# Mutating a minibinder against FtsZ

The target is cell division protein FtsZ C-terminal domain-containing protein, from Arcobacteraceae.

Target sequence: MNENIIVDDADYKTILSKGGRVERFSGSFHNNDSEESVLKPIMNDLKYAKGLLVKFTLSNEDLSLGDIEKFMIKINEITNKDAAIIFGVYYEDLKAGTFKCDILISGLPEN

Starting binder: MESSVKIEKVEVDGEPTYRVTLKSDKKEMELVVPVSKARMEPRSLKDGEVRQFNARSDDGSHVSVLAKNGSYLAMITKNGERFLVVLRKVN

Backbone model:
């Protein structure tokens, strides 16, 4: 099985090595969803994170970088300035006009 | 003055190495990484295919690059500083 692995185990190790509390965010969205509505559940976590691993899964049939650009711009704006951010994009046979987003968030303060 | 994302393969002391340079109108940041620590999706950009590049250095610095149809989205984290460049193709 020969799959393209753009974000690998070492990238996960880098992000997890930031220590602290770890959270995961996962969801399926429409391309027209605002970045605010997509990111609202984790907006506070992003402000305190020390590491993010951001994975987008896009439809093979759709694609401008515009949808990815707006989300990465917003993530970059609200995320703790010192945090490391690694991102990658994957493709699946998704319904056109939809995408998945998965974010691993590390280095959070304990509750 | 123009924004740019550049990935160059060079040789440093006999080692194949990538030099990645991100530039905006206000800032420039460079990361040098061994080819062995980099991953690239080997796709042509012809016909709208996406190309990706991820690499890390031993000091914990990292670069992610996504390119499609002459447009780029790239980010370096280095020395506790983060730098994002967005370069859109003019149509």
């Amino acid at each position: 099985m020969n799959e393209n692995i753009i974000v690998d185990d070492a990238d996960y190790k880098t992000i997890l090595s930031k220590g602290g509390r770890v959270e995961r965010f996962s969801g399926s969205f429409h391309n027209n969803d605002s970045e605010e509505s997509v990111l609202k559940p984790i907006m506070n976590d992003l402000k305190y994170a020390k590491g993010l691993l951001v994975k987008f899964t896009l439809s093979n049939e759709d694609l401008s970088l515009g949808d990815i650009e707006k989300f990465m711009i917003k993530i970059n704006e609200i995320t703790n300035k010192d945090a490391a951010i690694i991102f990658g994009v994957y493709y699946e046979d998704l319904k056109a006009g939809t995408f998945k987003c998965d974010i691993l968030i590390s280095g959070l303060p304990e509750n | 003055m123009e924004s740019s994302v550049k990935i160059e393969k060079v040789e440093v002391d006999g080692e194949p190495t990538y030099r990645v340079t991100l530039k905006s109108d206000k800032k420039e940041m460079e990361l040098v990484v061994p080819v062995s620590k980099a991953r690239m999706e080997p796709r042509s950009l012809k016909d709208g295919e996406v190309r990706q590049f991820n690499a890390r250095s031993d000091d914990g610095s990292h670069v992610s690059v996504l390119a499609k149809n002459g447009s780029y989205l790239a980010m370096i984290t280095k020395n506790g500083e983060r730098f994002l460049v967005v370069l859109r193709k003019v149509n």

All structures and binding changes here are computed predictions, and none has been confirmed by measurement.

## The acidic patch and the helix end

What does R39->Q + R82->N do to the starting binder, our first parent? Binder R39 forms salt bridges with target D8 and D11 and hydrogen-bonds to the I6 backbone. Binder R82 hydrogen-bonds to the backbone of target N76, T79, N80 and A83, and to the N76 side chain.

Result: The pair is predicted to be very harmful, and no reliable complex emerges. Shorter, neutral amides probably cannot match arginine's charge and reach.

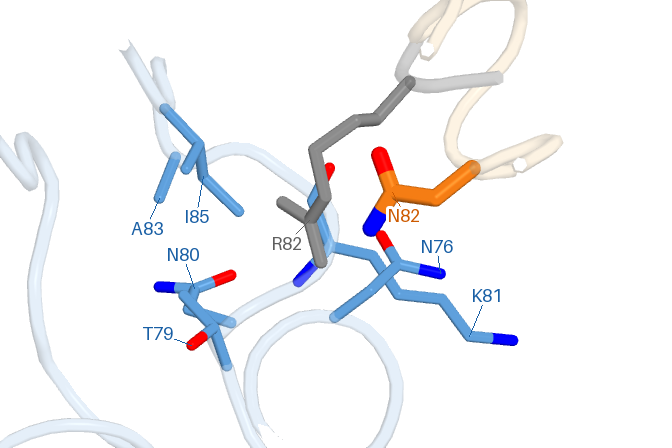
R82->N near target N76, T79, N80 and A83, with the old side chain gray, the new one orange and target residues blue. Only one of the repeated predictions is pictured each time, with dashes for its possible hydrogen bonds; the text follows the consensus of the predictions, so the two can differ.

How does R39->M + M40->F + R82->L fare? Hydrophobic residues replace the same arginines, and binder M40 only grazes target I6.

Result: The calculation strongly disfavors the mutant and cannot place it with confidence. Methionine and leucine side chains donate no hydrogen bonds, which likely leaves the target's acids and backbone oxygens without partners.

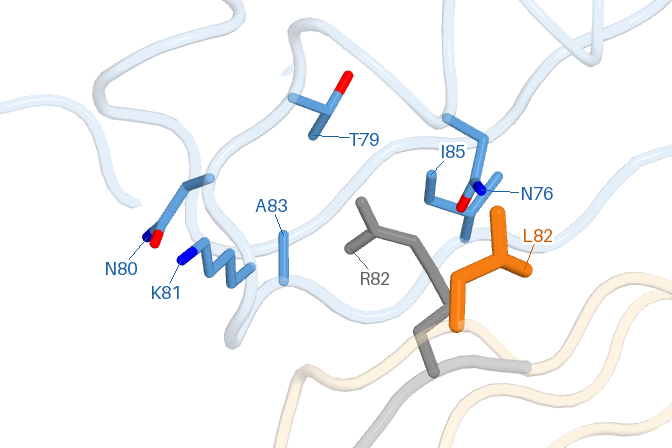
R82->L, laid onto the parent's pose, near target N76, T79, N80 and A83.

What about R43->K + L66->F + R82->L? Binder R43 brushes target Y91, L66 nestles among target L65, I68, F87 and V89, and R82 holds the loop after target N76.

Result: The modelled interface deteriorates sharply, leaving no dependable pose. Losing R82 is again a suspect, although phenylalanine may also crowd the hydrophobic patch.

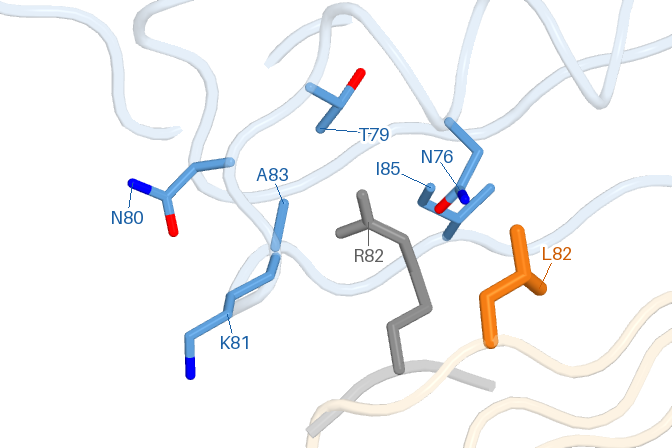
R82->L beside target N76, T79, N80 and A83.

## The target's N-terminal segment

What follows from M40->Y + E41->A? Binder M40 lies at the fringe of target I6, and E41 hydrogen-bonds to target N4.

Result: The pair is predicted to be harmless, though no better, so the parent stays. Y40 finds no lasting contact, A41 still touches target N4, and binder R43 gains a hydrogen bond to target N60. The bond to N4 appears dispensable here.

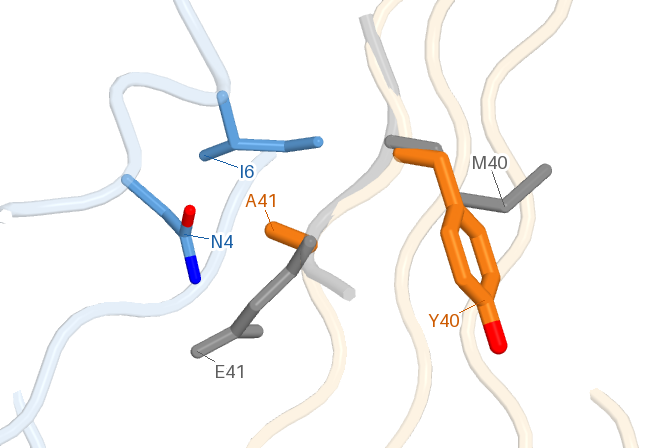
E41->A + M40->Y with target N4 and I6.

How does the interface respond to E41->N + N54->L + R56->Y? Besides E41's bond to target N4, this involves binder N54, which touches target I6 and hydrogen-bonds to the F87 backbone, and binder R56, which pairs with target D8 and D11.

Result: The calculation heavily disfavors the mutant, whose placement is uncertain. Since position 41 tolerated alanine, the likelier causes are the lost polar group at 54 and the lost charge at 56.

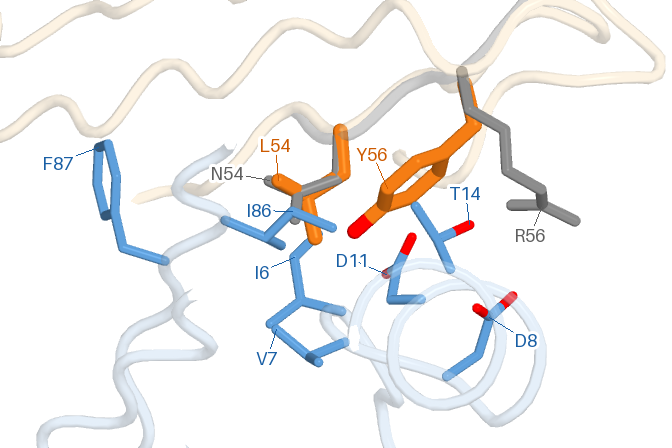
R56->Y + N54->L, laid onto the parent's pose, near target I6, D8, D11 and F87.

What happens with E41->D + P42->L + N54->E? Binder E41 contacts target N4, P42 has no steady partner, and N54 bridges target I6 and F87.

Result: The modelled interface deteriorates. D41 now touches target I6, L42 stays unengaged, and E54 brings a negative charge close to target D11. Binder R39 loses its bonds to target D11 and the I6 backbone. Repulsion at this acidic patch is a plausible cause.

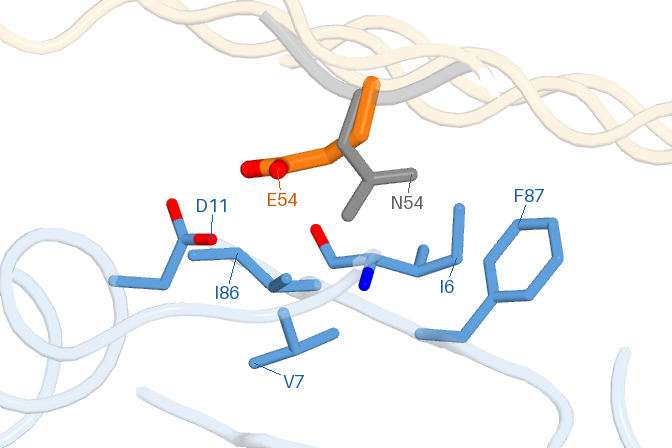
N54->E among target I6, D11 and F87.

## The central strand and its flanks

What is the effect of S64->A + L66->F + R82->Y? Binder S64 hydrogen-bonds to the backbone of target F87, L66 fills the neighboring hydrophobic patch, and R82 grips the loop after target N76.

Result: These mutations are predicted to be very harmful, and no trustworthy complex forms. Alanine lacks serine's hydroxyl, and the aromatic rings may fit poorly, but their separate effects are unknown.

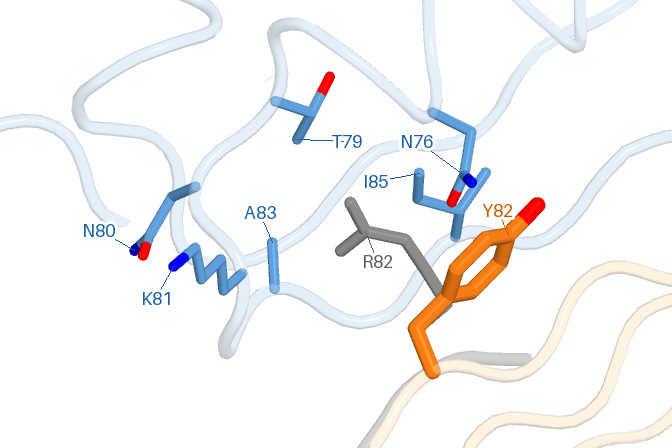
R82->Y, laid onto the parent's pose, near target N76, T79, N80 and A83.

Where does R39->K + M40->L + L84->I lead? Binder R39 engages target I6, D8 and D11, M40 skims I6, and L84 rests against target I73 and N76.

Result: Although chemically conservative, the mutant is strongly disfavored by the calculation, with no settled pose. Perhaps lysine cannot span arginine's partners, or isoleucine's branching fits the target helix badly.

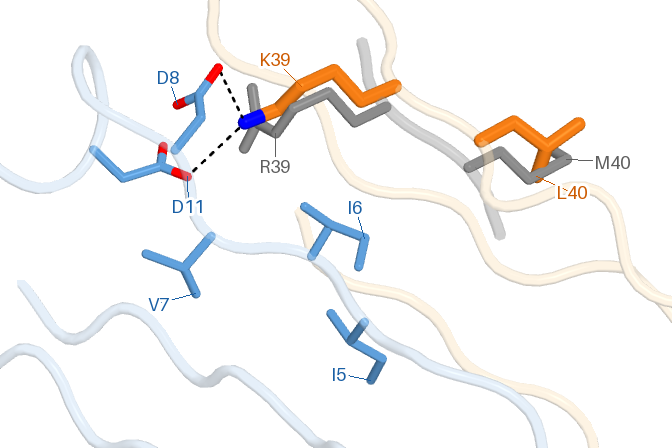
R39->K + M40->L near target I6, D8 and D11.

What does Q52->Y + H62->F bring? Binder Q52 touches target I6 and V89 and hydrogen-bonds to the V89 backbone. Binder H62 hydrogen-bonds to target D11 and leans on I86.

Result: The modelled interface deteriorates greatly. Y52 bonds to the target I6 backbone but leaves V89, while F62 lies against target A84, I85 and I86 without bonding to D11. Binder R39 and N54 also lose their bonds to the target backbone. The new packing apparently cannot repay these polar losses.

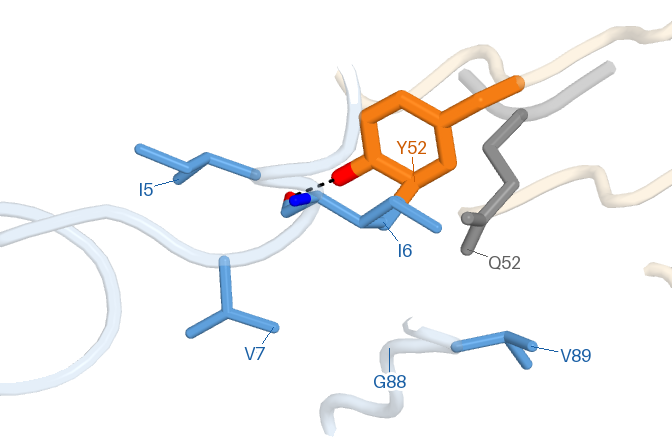
Q52->Y with target I6, G88 and V89.

How does R39->Y + R82->Q + L84->Y turn out? Binder R39 pairs with target D8 and D11, R82 bonds to the loop after target N76, and L84 contacts target I73 and N76.

Result: The prediction is that they are very harmful, with no credible binding arrangement. Both arginines' networks are presumably disrupted, which obscures whether tyrosine fits at 84.

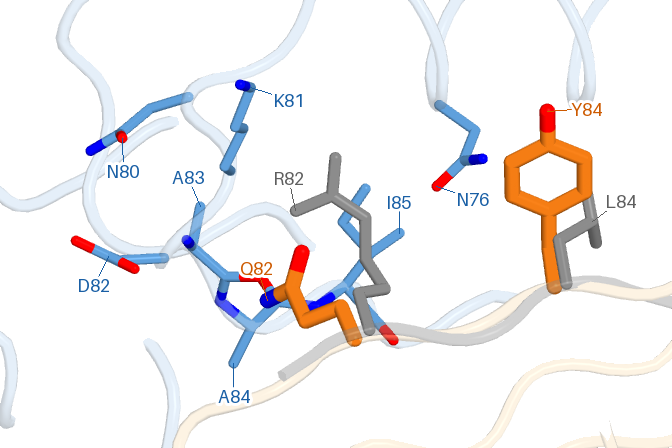
R82->Q + L84->Y, laid onto the parent's pose, near target N76, N80, A83 and I85.

What comes of T77->N + F83->L? Binder T77 sits against target A84, while F83 has no regular contact with the target.

Result: The calculation favors this mutant, which becomes the parent. N77 keeps the A84 contact and adds a hydrogen bond to the target I85 backbone, and L83 remains unengaged. Binder M75 shifts from target N76 toward F87, and N54 loses its F87 bond. The longer amide probably helps by reaching the strand's edge, though an indirect effect of L83 is possible.

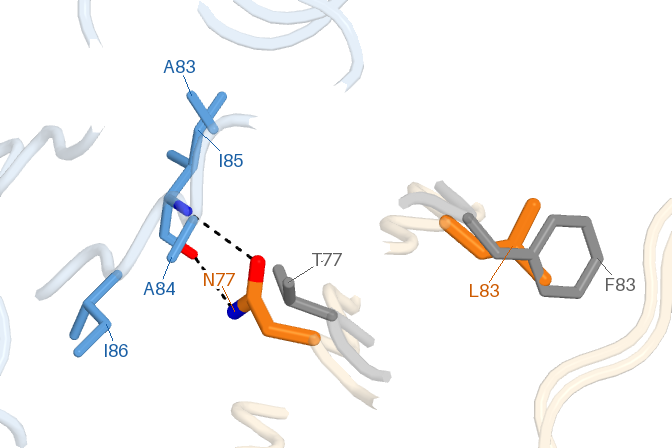
T77->N + F83->L with target A84, I85 and I86.

## The rim and the contacts beside it

What changes with A67->S + S71->D + G80->R? Binder A67 and S71 only graze target L65, and G80 lightly touches target K81 and D82.

Result: The modelled interface improves, and all three mutations enter the parent. R80 forms a salt bridge with target D82, while S67 and D71 remain marginal. Binder L45, V50 and K68 gain contacts with target L63. Either the bridge or the closer fit at L63 could account for the gain.

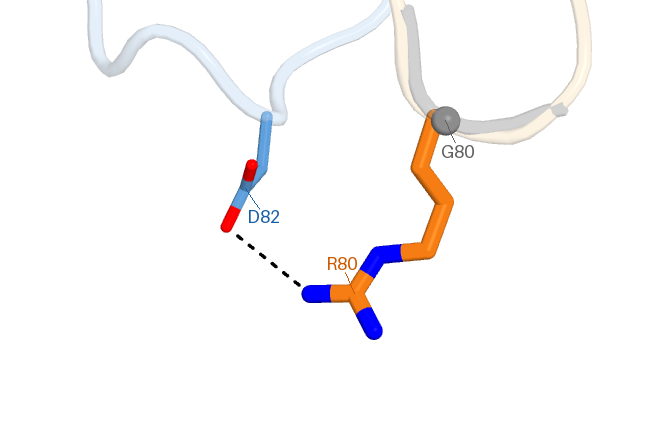
G80->R beside target D82.

What does L45->R + D71->M do? Binder L45 now rests on target L63, and D71 is at the fringe of target L65.

Result: The pair is predicted to be harmful. R45 hydrogen-bonds to target N60 and touches Y91, while M71 has no stable partner. Binder R43 trades its bond to target N60 for the V89 backbone, V50 leaves target L63, and Q52 loses packing against V89. Hydrophobic cover over L63 may matter more than the new bonds.

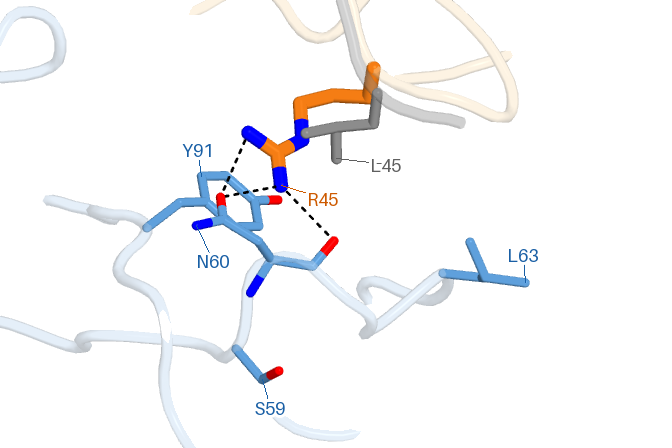
L45->R among target N60, L63 and Y91.

How does M75->F + N77->L + R82->K compare with the parent? Binder M75 contacts target N76, I85 and F87, N77 bonds to the target I85 backbone, and R82 holds the loop after target N76.

Result: The modelled interface deteriorates severely. F75 touches only target I85, and L77 meets target D82 and A84 without a hydrogen bond. K82 bonds to target N76 and, through its backbone, K81, but misses the T79, N80 and A83 backbone bonds. Binder S64 loses its bond to target F87, and N54 its packing on I6. Charge alone seems unable to replace arginine's network, though the other mutations may share the blame.

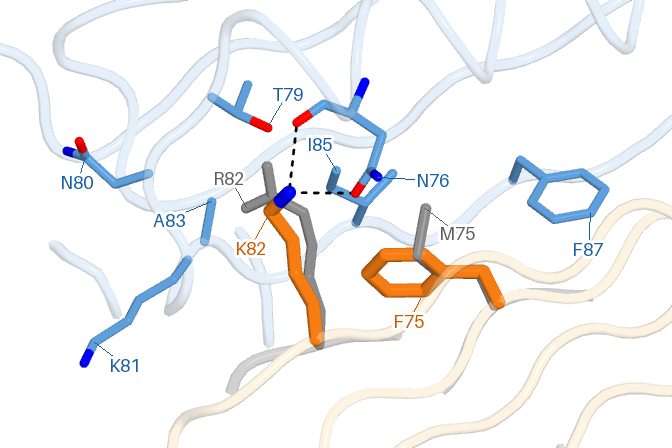
R82->K + M75->F near target N76, T79, K81, I85 and F87.

What is the outcome of R43->K + G60->D + H62->N? In this parent, binder R43 hydrogen-bonds to target N60 and touches Y91, G60 skims target T14, and H62 lies against target I86.

Result: The calculation strongly disfavors the mutant and gives no convincing pose. Shorter side chains at 43 and 62 may lose their partners, and aspartate may be unwelcome near the target's acidic patch.

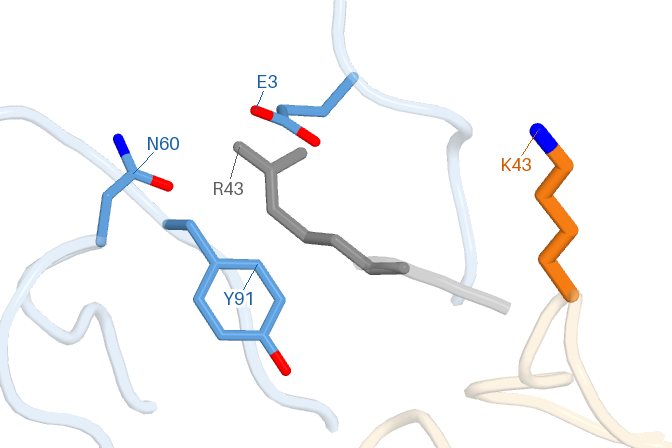
R43->K, laid onto the parent's pose, near target N60 and Y91.

What about N54->E + S64->G + R80->Y? Binder N54 now bonds to the target I6 backbone, S64 bonds to the target F87 backbone, and R80 pairs with target D82.

Result: The combination is predicted to be very harmful, and its position on the target is unresolved. Glutamate at 54 may again repel target D11, while glycine removes a hydroxyl and could loosen the binder's strand.

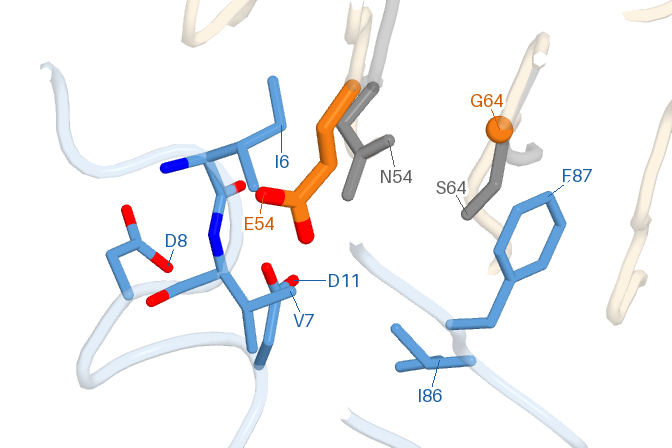
N54->E + S64->G, laid onto the parent's pose, near target I6, D11 and F87.

How does V33->A + P42->K + R80->G fare? Binder V33 and P42 make no sustained target contact, and R80 has its salt bridge with target D82.

Result: The mutant is predicted to be helpful and becomes the parent. A33 and K42 stay off the target, and G80 only brushes target K81 and D82. Binder E41 and R82 lose packing on target I6 and T79, respectively. The contacts do not explain the improvement, but the D82 bridge is evidently not essential.

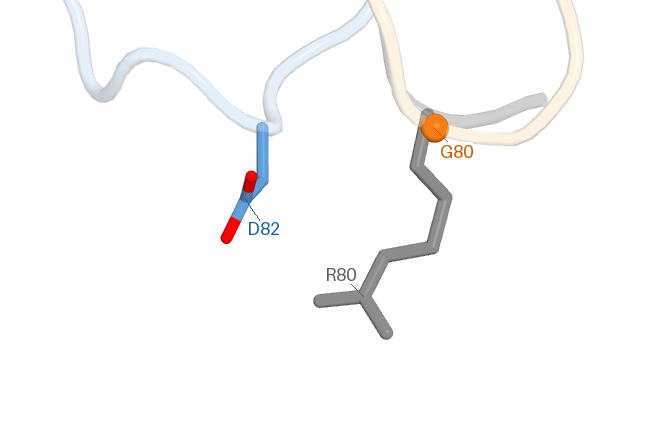
R80->G beside target D82.

What follows from Y72->S + R88->K? Binder Y72 has no consistent target partner, and R88 forms a salt bridge with target E69.

Result: The modelled interface holds about level, so the parent is retained. K88 keeps the bridge, and S72 grazes target E69. Binder D71 comes near that same acid, and R39 loses packing on target D8. Either positive side chain seems adequate at 88.

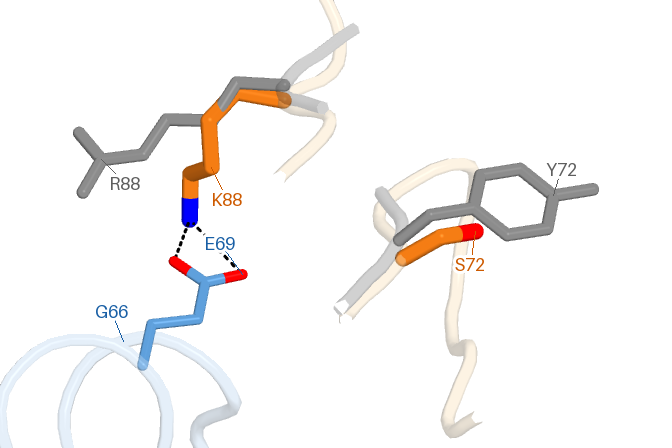
R88->K + Y72->S with target G66 and E69.

## The whole interface

The best design carries V33->A + P42->K + A67->S + S71->D + T77->N + F83->L. The calculation greatly favors it over the start and models its interface with confidence.

Final binder: MESSVKIEKVEVDGEPTYRVTLKSDKKEMELVAPVSKARMEKRSLKDGEVRQFNARSDDGSHVSVLSKNGDYLAMINKNGERLLVVLRKVN

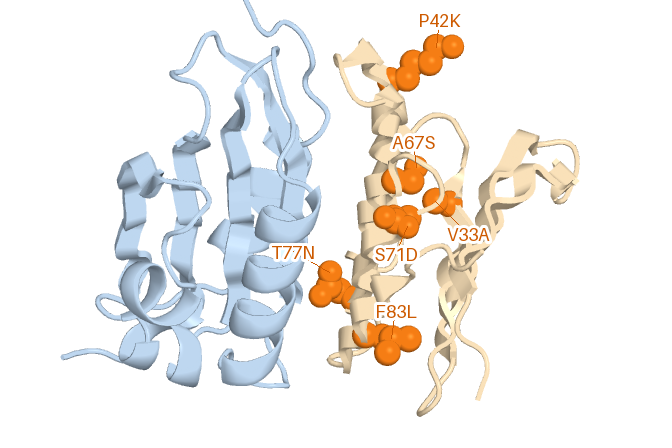
The final complex, with the target pale blue, the binder pale orange and side chains that differ from the start as orange spheres.

The predictions favor a hydrophobic center bordered by well-placed polar groups, though every mutant combines changes, so individual preferences are inferred. Binder L66, L73 and M75 cover the surface around target F87, L84 and V86 meet target I73, and L45 and V50 cover target L63. Aliphatic side chains suit these positions.

Around them, the favored design uses Q52, N54, S64 and N77 to hydrogen-bond to the backbone of target V89, I6, F87 and I85, respectively. Binder R39 and R56 face the target's acidic D8 and D11 patch, supported by H62. Binder R82 holds the loop after target N76, and arginine or lysine at 88 pairs with target E69. Positions 40 and 41 appear more forgiving.

The predictions argue against replacing R39 or R82, even with lysine, putting an acid at 54, adding aromatic bulk at 66 or 75, and trading polar anchors for extra hydrophobic contact.